# Side-chain replacements in an antibody Fv directed at a PEGA domain-containing protein

The starting design was an antibody Fv, modelled against a largely loop-formed surface of a PEGA domain-containing protein.

Target sequence: MAFITVRVSKPSNRLIYINGDYSRPAGNSSGSFTVPTGGQIFETLTGDRRLDYRKKFRVRPSDTQVTVELDRVDPPEPI

Starting design: VH: EVQLVESGGGLVQPGGSLRLSCAASGFTLNKGEMHWVRQAPGKGLEWVASIYAKDGDKSYADSVKGRFTISADTSKNTAYLQMNSLRAEDTAVYYCARFVYKLDGGLLSLRTSYWGQGTLVTVSS VL: DIQMTQSPSSLSASVGDRVTITCRASQSISNWLAWYQQKPGSAPSLLIYSASSLQSGVPSRFSGSRSGTDFTLTISSLQPEDFATYYCQQDDFKYPFTFGQGTKVEIK

Structure prediction before any mutation:
């Protein structure tokens, strides 16, 4: 199984949770992450544990390094 | 079905050693943390140690640092607690536990916990 | 380290009574507190997570609340199966994980 380096360009200085493993952050967005090929989910949480950034993306065996910008997750629409 | 089964408890003299095992089924140990929590007879719950099996990162309560070692064998889906230099105050039922966190409406929370039935360690002359 | 101070250590109550158990954190832990029930000879089971959210399958007579660092577990109408020991646990991802010392709820 190939492993690919991923970097996060946005948001800066945030702890990243990978693929639903919320027991620990994988590291800070200022660093890099080694992931297997295939589908990935990167997420950030606010200090009160609310999801605020997320990106679903694929990593291919032909990639050498992938840079990803996470998307801001909108709060539920008020009534 | 998630199951945790502890084994390895027994009677041991002060200064002795025991190794506890926690065999897991219904989930992959490499996907989170495992914890040891103990309960002295008639007393409350005390967290002892945790391991994040994916990278081997470990944490210990001050009362056991330097004496206990937590480990995991992901090929056997089993966590271990090596207990050395045992003292009378280590007498307890030892539980292994898993705390599961999930997003619910965008909020991360502890959504369930799994516990074994416990294994008794008695440290007595 | 975060200390969890639970009170009372025990109480006696009758079926149908309203029971209140309190837990105080030594530092702010936001809503990151769980309540467990433990019956003799069994491991603890989760009742309430995030201070006030009921675990699946837990009867609605159980409720939790928070005011600052003070947390309350309430049983609105005690049932025979509710005689047990209850523990709070801080869940703020800060080692060491700590539990309150427990509250034993006994038959009056």

All structures and binding outcomes came from prediction, and none was measured. Binder residues are marked HC (heavy chain) or LC (light chain), and unmarked residues belong to the target. Numbering is sequential along each chain.

CDR-H3 lay across the site, with HC L103 against Y22 and L51, HC L107 against R49 and R50, and HC L108 against Y22, L45 and R49. Main-chain hydrogen bonds joined HC G106 to L51 and HC L108 to R49. On one flank, HC E33 and HC D57 formed salt bridges with R24, and HC Y52 hydrogen-bonded to D21. On the other, LC D91 and LC D92 paired with R49, which also met LC W32 and LC F93. Each design was made from the best so far, termed the template.

## 1. HC L103W + HC G105Q + LC W32E

The predicted verdict on this variant was a greatly impaired binder. It could not be placed reliably, leaving its contacts unknown. Tryptophan may have crowded Y22 and L51, glutamine may have strained the loop near R50, and glutamate put a like charge where an aromatic ring had covered D48. These effects could not be separated.

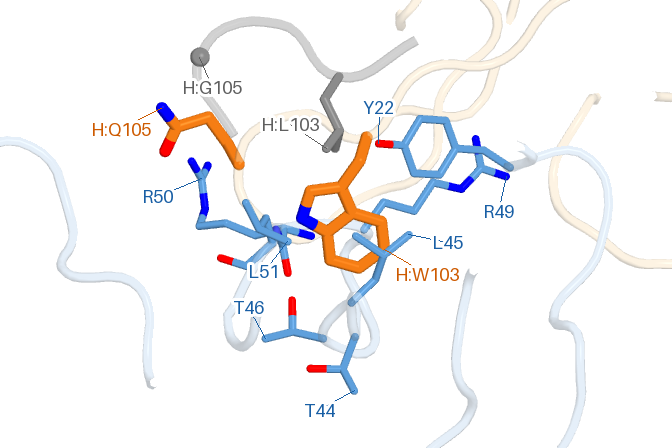
HC L103W + HC G105Q overlaid on the template pose near Y22, R50 and L51, with old side chains gray, new ones orange and target residues blue. Only one of the repeated predictions is pictured each time, with dashes for its possible hydrogen bonds; the text counts only contacts that most of the models share.

## 2. HC G56N + HC G105D + LC S30R

For this binder, these replacements were predicted to help binding. LC S30 had made no lasting contact, whereas arginine formed a salt bridge with D48 and a hydrogen bond to the G47 backbone. These bonds were the likeliest source of the gain, since HC N56 stayed off the target and HC D105 only grazed R50 and P76. All three replacements were carried forward.

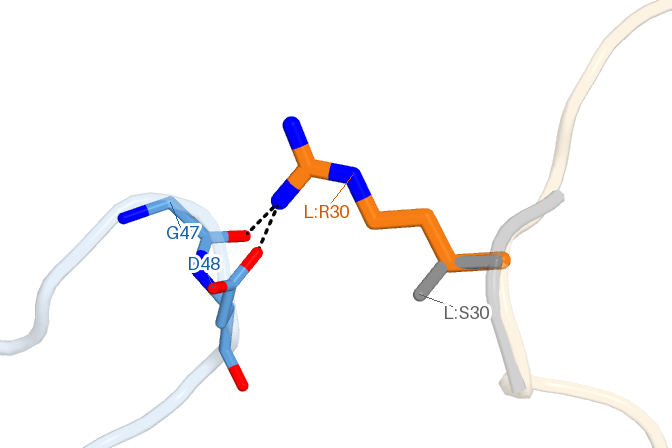
LC S30R beside G47 and D48.

## 3. HC Y101F + HC G106Q + HC L107E

Introduced together, these replacements compromised the computed affinity. HC Q106 kept the main-chain bond to L51 and added contacts with P76 and the D74 backbone, while HC F101 remained peripheral. However, HC E107 gave up leucine's close fit against R49 and R50, and HC E33 lost its bridge to R24. Nonpolar contact with R49 and R50 may have mattered more than an opposite charge.

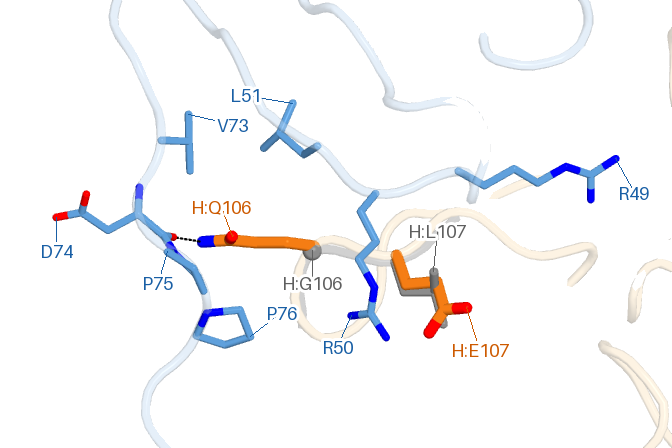
HC G106Q + HC L107E with R49, R50, L51, D74 and P76.

## 4. HC E33K + HC T112I + LC W32F

Against the target, this design was a predicted improvement on the template. The charge reversal removed the bridge from HC E33 to R24, but HC D55 formed one instead. LC F32 preserved aromatic contact with D48 and R49, LC R30 settled against G47, and HC I112 lay outside the interface. HC D57 and HC L107 each lost some contact, so no single cause stood out. The design became the template.

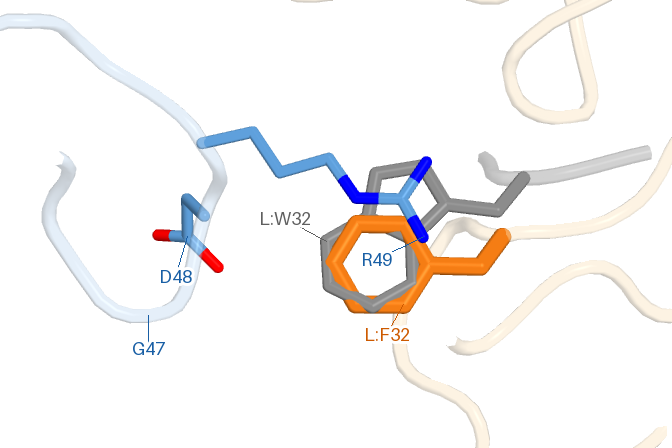
LC W32F beside G47, D48 and R49.

## 5. HC D55E + LC R30K + LC D92Y

The binder bearing these replacements was modelled to engage the target far less tightly than the template. HC E55 touched R24 without the former salt bridge, and LC K30 still paired with D48 but left G47. LC Y92 removed a negative charge near R49 while making only glancing contacts. Conserving charge at the first two positions did not conserve their interactions.

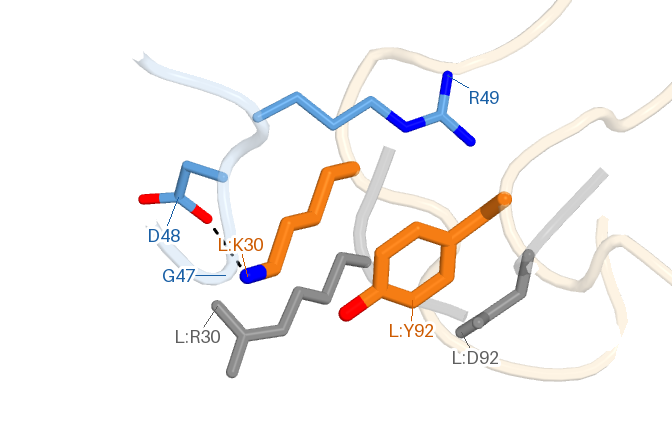
LC R30K + LC D92Y with G47, D48 and R49.

## 6. HC L108D

The computed verdict on this single replacement was a severely impaired binder, and no dependable pose emerged. Leucine had rested against Y22, L45 and R49 while bonding to the R49 backbone. Aspartate probably failed because burying a small, charged group in this largely nonpolar patch is costly, even beside an arginine.

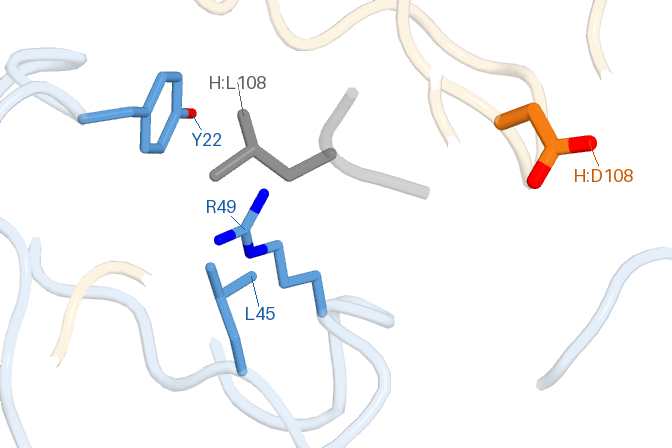
HC L108D overlaid on the template pose with Y22, L45 and R49.

## 7. HC Y52N + HC Y101F + HC L107I

This combination was expected to hinder binding. HC N52 lost tyrosine's hydrogen bond to D21 and its close contact with D21 and R24. HC I107 held R50 more loosely than leucine had, and HC F101 changed little. The HC D57 bridge to R24 also disappeared as HC K54 approached that arginine, suggesting a wider disturbance of CDR-H2.

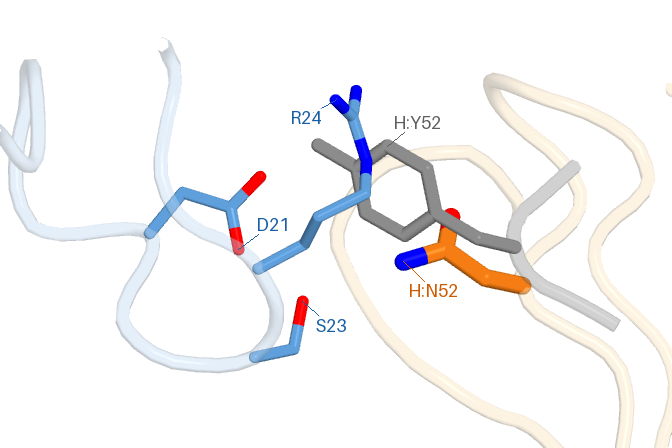
HC Y52N with D21, S23 and R24.

## 8. LC D91T

Introduced alone, LC D91T sharply reduced the predicted affinity. Aspartate had held R49 through a salt bridge and a backbone hydrogen bond, and threonine kept neither. LC R30 and LC F32 also loosened from G47 and D48, respectively. A new bridge from LC D92 to R49 did not compensate, implying that the placement of the charge mattered.

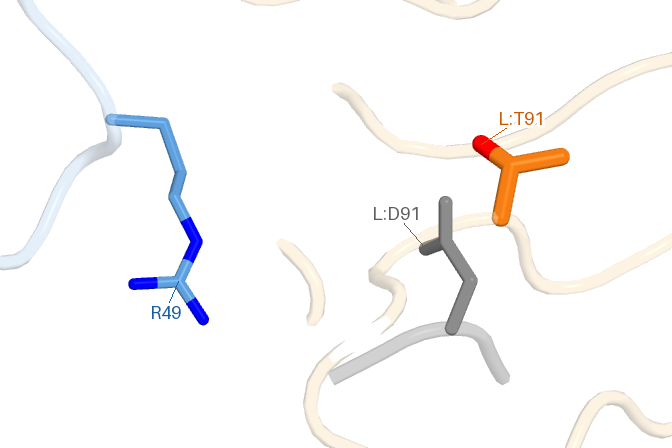
LC D91T beside R49.

## 9. LC D92Q

This design represented a computed regression from the template. Both aspartate and glutamine only brushed R49, and HC L107 actually regained contact with it, so the contacts did not explain the loss. A longer-range attraction between the carboxylate and R49 may have been removed.

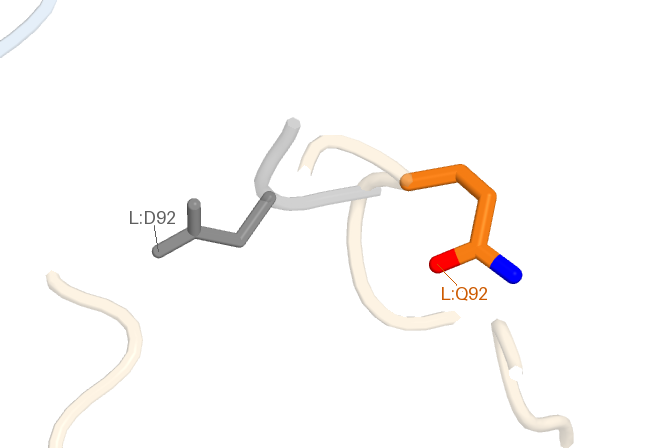
LC D92Q, with the template overlaid on the new pose and no target residue near enough to draw.

## 10. HC D55E + HC L108F + LC D92T

With these replacements, the binder was predicted to hold the target much less tightly, and its pose was unresolved. Phenylalanine may have been too bulky for leucine's place against Y22 and L45. However, the design also altered a partner of R24 and removed the acid near R49, so the cause remained uncertain.

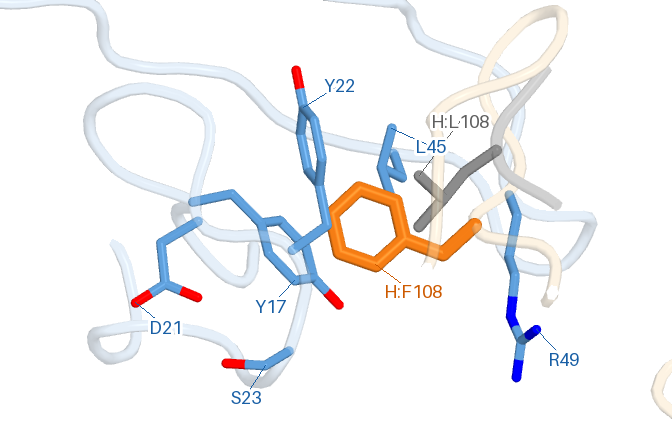
HC L108F overlaid on the template pose near Y17, Y22, L45 and R49.

## 11. LC D91N

Prediction classed this variant as an impaired binder. Asparagine resembles aspartate in shape but is neutral, and it made no persistent contact with R49. LC R30 also lost its hold on G47 and D48, and LC F32 withdrew from D48. Together with the threonine result, this suggested that the carboxylate helped seat the neighbouring light-chain contacts.

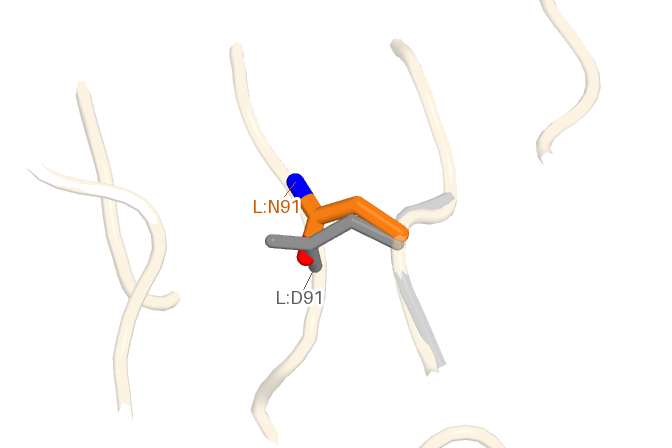
LC D91N, with the template overlaid on the new pose and no target residue within drawing range.

## 12. HC K102I

For this binder, HC K102I was computed to aid binding. Neither side chain contacted the target consistently, and the only gain was closer contact between HC K33 and R24. The contacts therefore explained little, although removing a positive charge near an arginine-rich surface, or steadying CDR-H3, could have contributed. The replacement was carried forward.

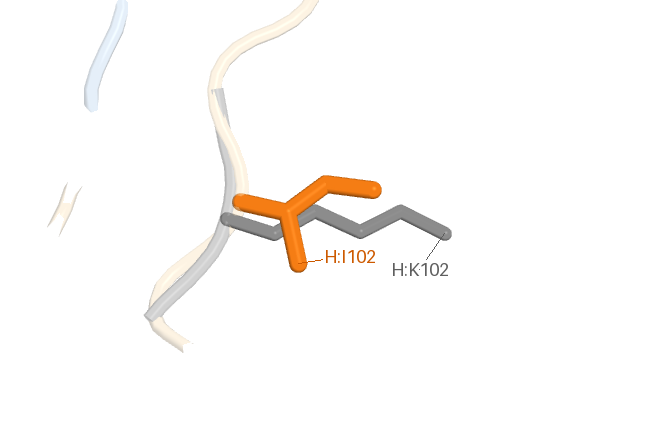
HC K102I, with no target residue close enough to show.

## 13. HC I112L + LC R30Y + LC F32E

These replacements left the modelled affinity badly compromised. LC Y30 still lay against G47 and D48 but lacked arginine's hydrogen bond and salt bridge. LC E32 gained a bridge to R49 while losing contact with D48, and HC L112 remained off the target. The new ion pair apparently could not offset the losses around D48.

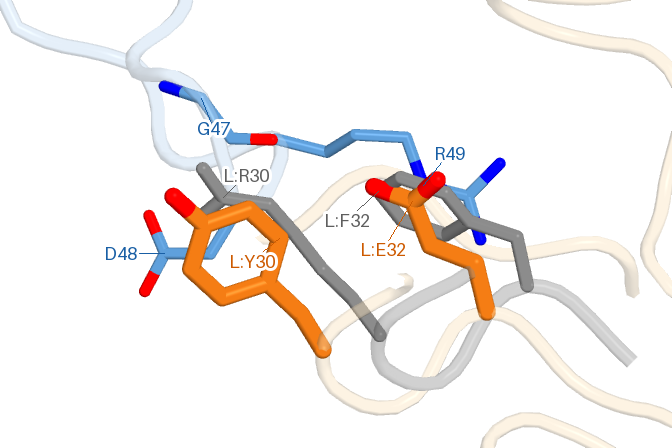
LC R30Y + LC F32E with G47, D48 and R49.

## 14. HC G32N + HC K33P + HC L107I

This design was a predicted step back from the template. HC N32 lost glycine's faint contact with S23, HC P33 met S23 instead of R24, and HC Y52 fitted less closely against D21. Isoleucine at HC 107 again loosened the contact with R50. Either a reshaped CDR-H1 or the β-branched side chain could have been responsible.

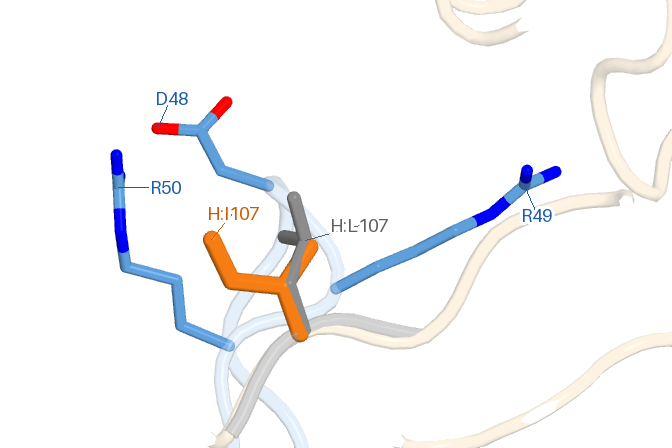
HC L107I beside D48, R49 and R50.

## 15. HC G32Y + HC Y101V + LC F32Y

The binder carrying these replacements was expected to engage far more weakly than the template. No trustworthy pose was available to explain why. Tyrosine added considerable bulk near S23, valine removed a ring bordering Y22 and R49, and LC Y32 added a hydroxyl near D48 and R49. Any of these might have disturbed the fit.

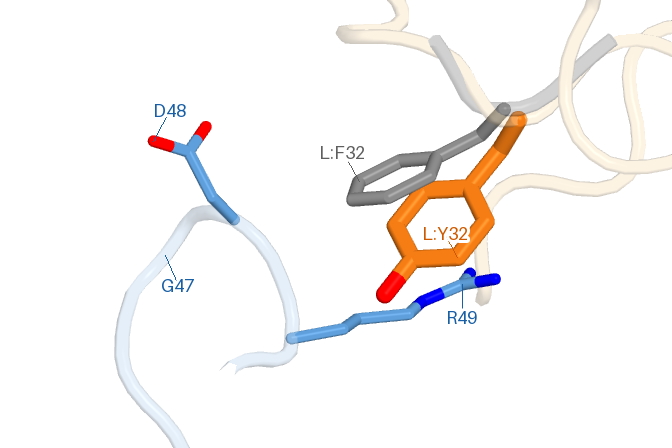
LC F32Y overlaid on the template pose with G47, D48 and R49.

## 16. LC R30E

The modelled verdict on this charge reversal was a greatly weakened binder. Arginine had bonded to the G47 backbone and paired with D48, whereas glutamate held no stable contact, probably because D48 repelled it. This isolated change supported the earlier inference in favor of LC R30.

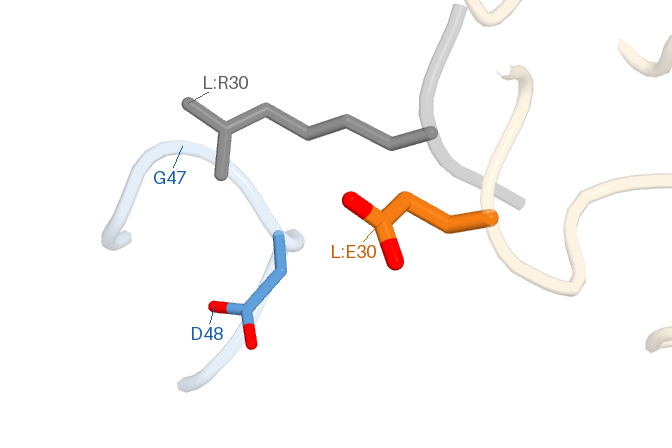
LC R30E with G47 and D48.

## 17. HC D105S

HC D105S was predicted to be roughly neutral for binding. Serine, like aspartate, only skimmed R50 and P76, suggesting that a negative charge was unnecessary at this edge of the site. The template kept its aspartate.

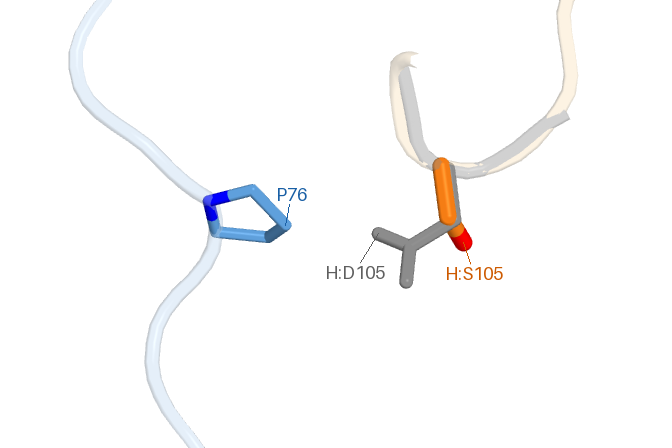
HC D105S near P76.

## 18. HC Y52R + HC D105E + LC F32L

Once introduced, these replacements greatly lowered the computed affinity, and the complex could not be modelled with confidence. HC R52 might have complemented D21, but it replaced a ring lying against R24 with a like charge. LC L32 removed the aromatic face over D48 and R49, while HC E105 lengthened a peripheral side chain. Their shares in the loss were unknown.

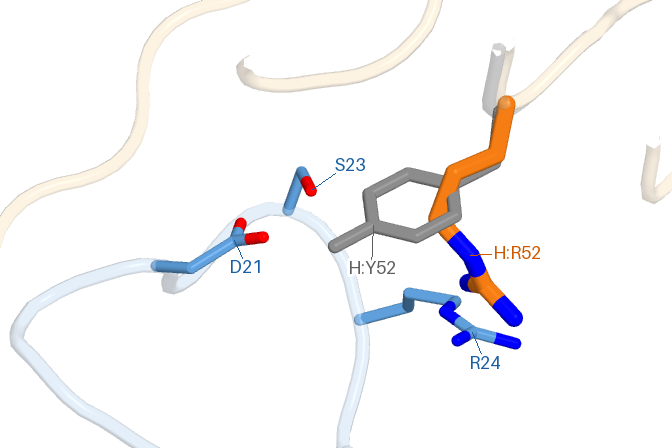
HC Y52R overlaid on the template pose with D21, S23 and R24.

## The final design and the target's preferences

Design 12 was the best overall, with a confidently modelled interface and far better predicted binding than the start. It carried HC E33K + HC G56N + HC K102I + HC G105D + HC T112I + LC S30R + LC W32F.

Final design: VH: EVQLVESGGGLVQPGGSLRLSCAASGFTLNKGKMHWVRQAPGKGLEWVASIYAKDNDKSYADSVKGRFTISADTSKNTAYLQMNSLRAEDTAVYYCARFVYILDDGLLSLRISYWGQGTLVTVSS VL: DIQMTQSPSSLSASVGDRVTITCRASQSIRNFLAWYQQKPGSAPSLLIYSASSLQSGVPSRFSGSRSGTDFTLTISSLQPEDFATYYCQQDDFKYPFTFGQGTKVEIK

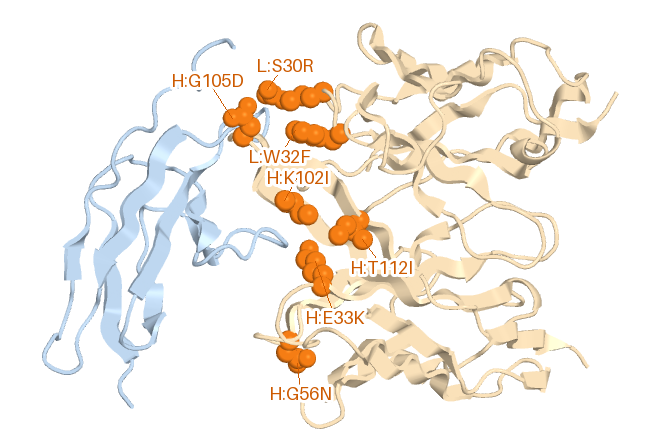
The final complex, with the target pale blue, the binder pale orange and side chains differing from the start as orange spheres.

The predictions favored a nonpolar CDR-H3 centre between two charged flanks. At the centre, leucines at HC 103, 107 and 108 covered Y22, L45, R49, R50 and L51, supported by main-chain bonds from HC G106 and HC L108. The light-chain flank called for arginine at LC 30 against G47 and D48, aspartate at LC 91 against R49, and a supporting aspartate at LC 92, with phenylalanines at LC 32 and 93 lying against R49. On the other flank, HC Y52 engaged D21 and R24, while HC D55 and HC D57 paired with R24. Away from direct contact, isoleucine was preferred to lysine at HC 102.

Single replacements argued most directly against placing an acid at HC 108 or LC 30, or neutralizing LC D91 or LC D92. Combined replacements argued more tentatively against enlarging the central leucines, exchanging HC L107, lengthening HC D55, or removing the rings at HC 52 and LC 32.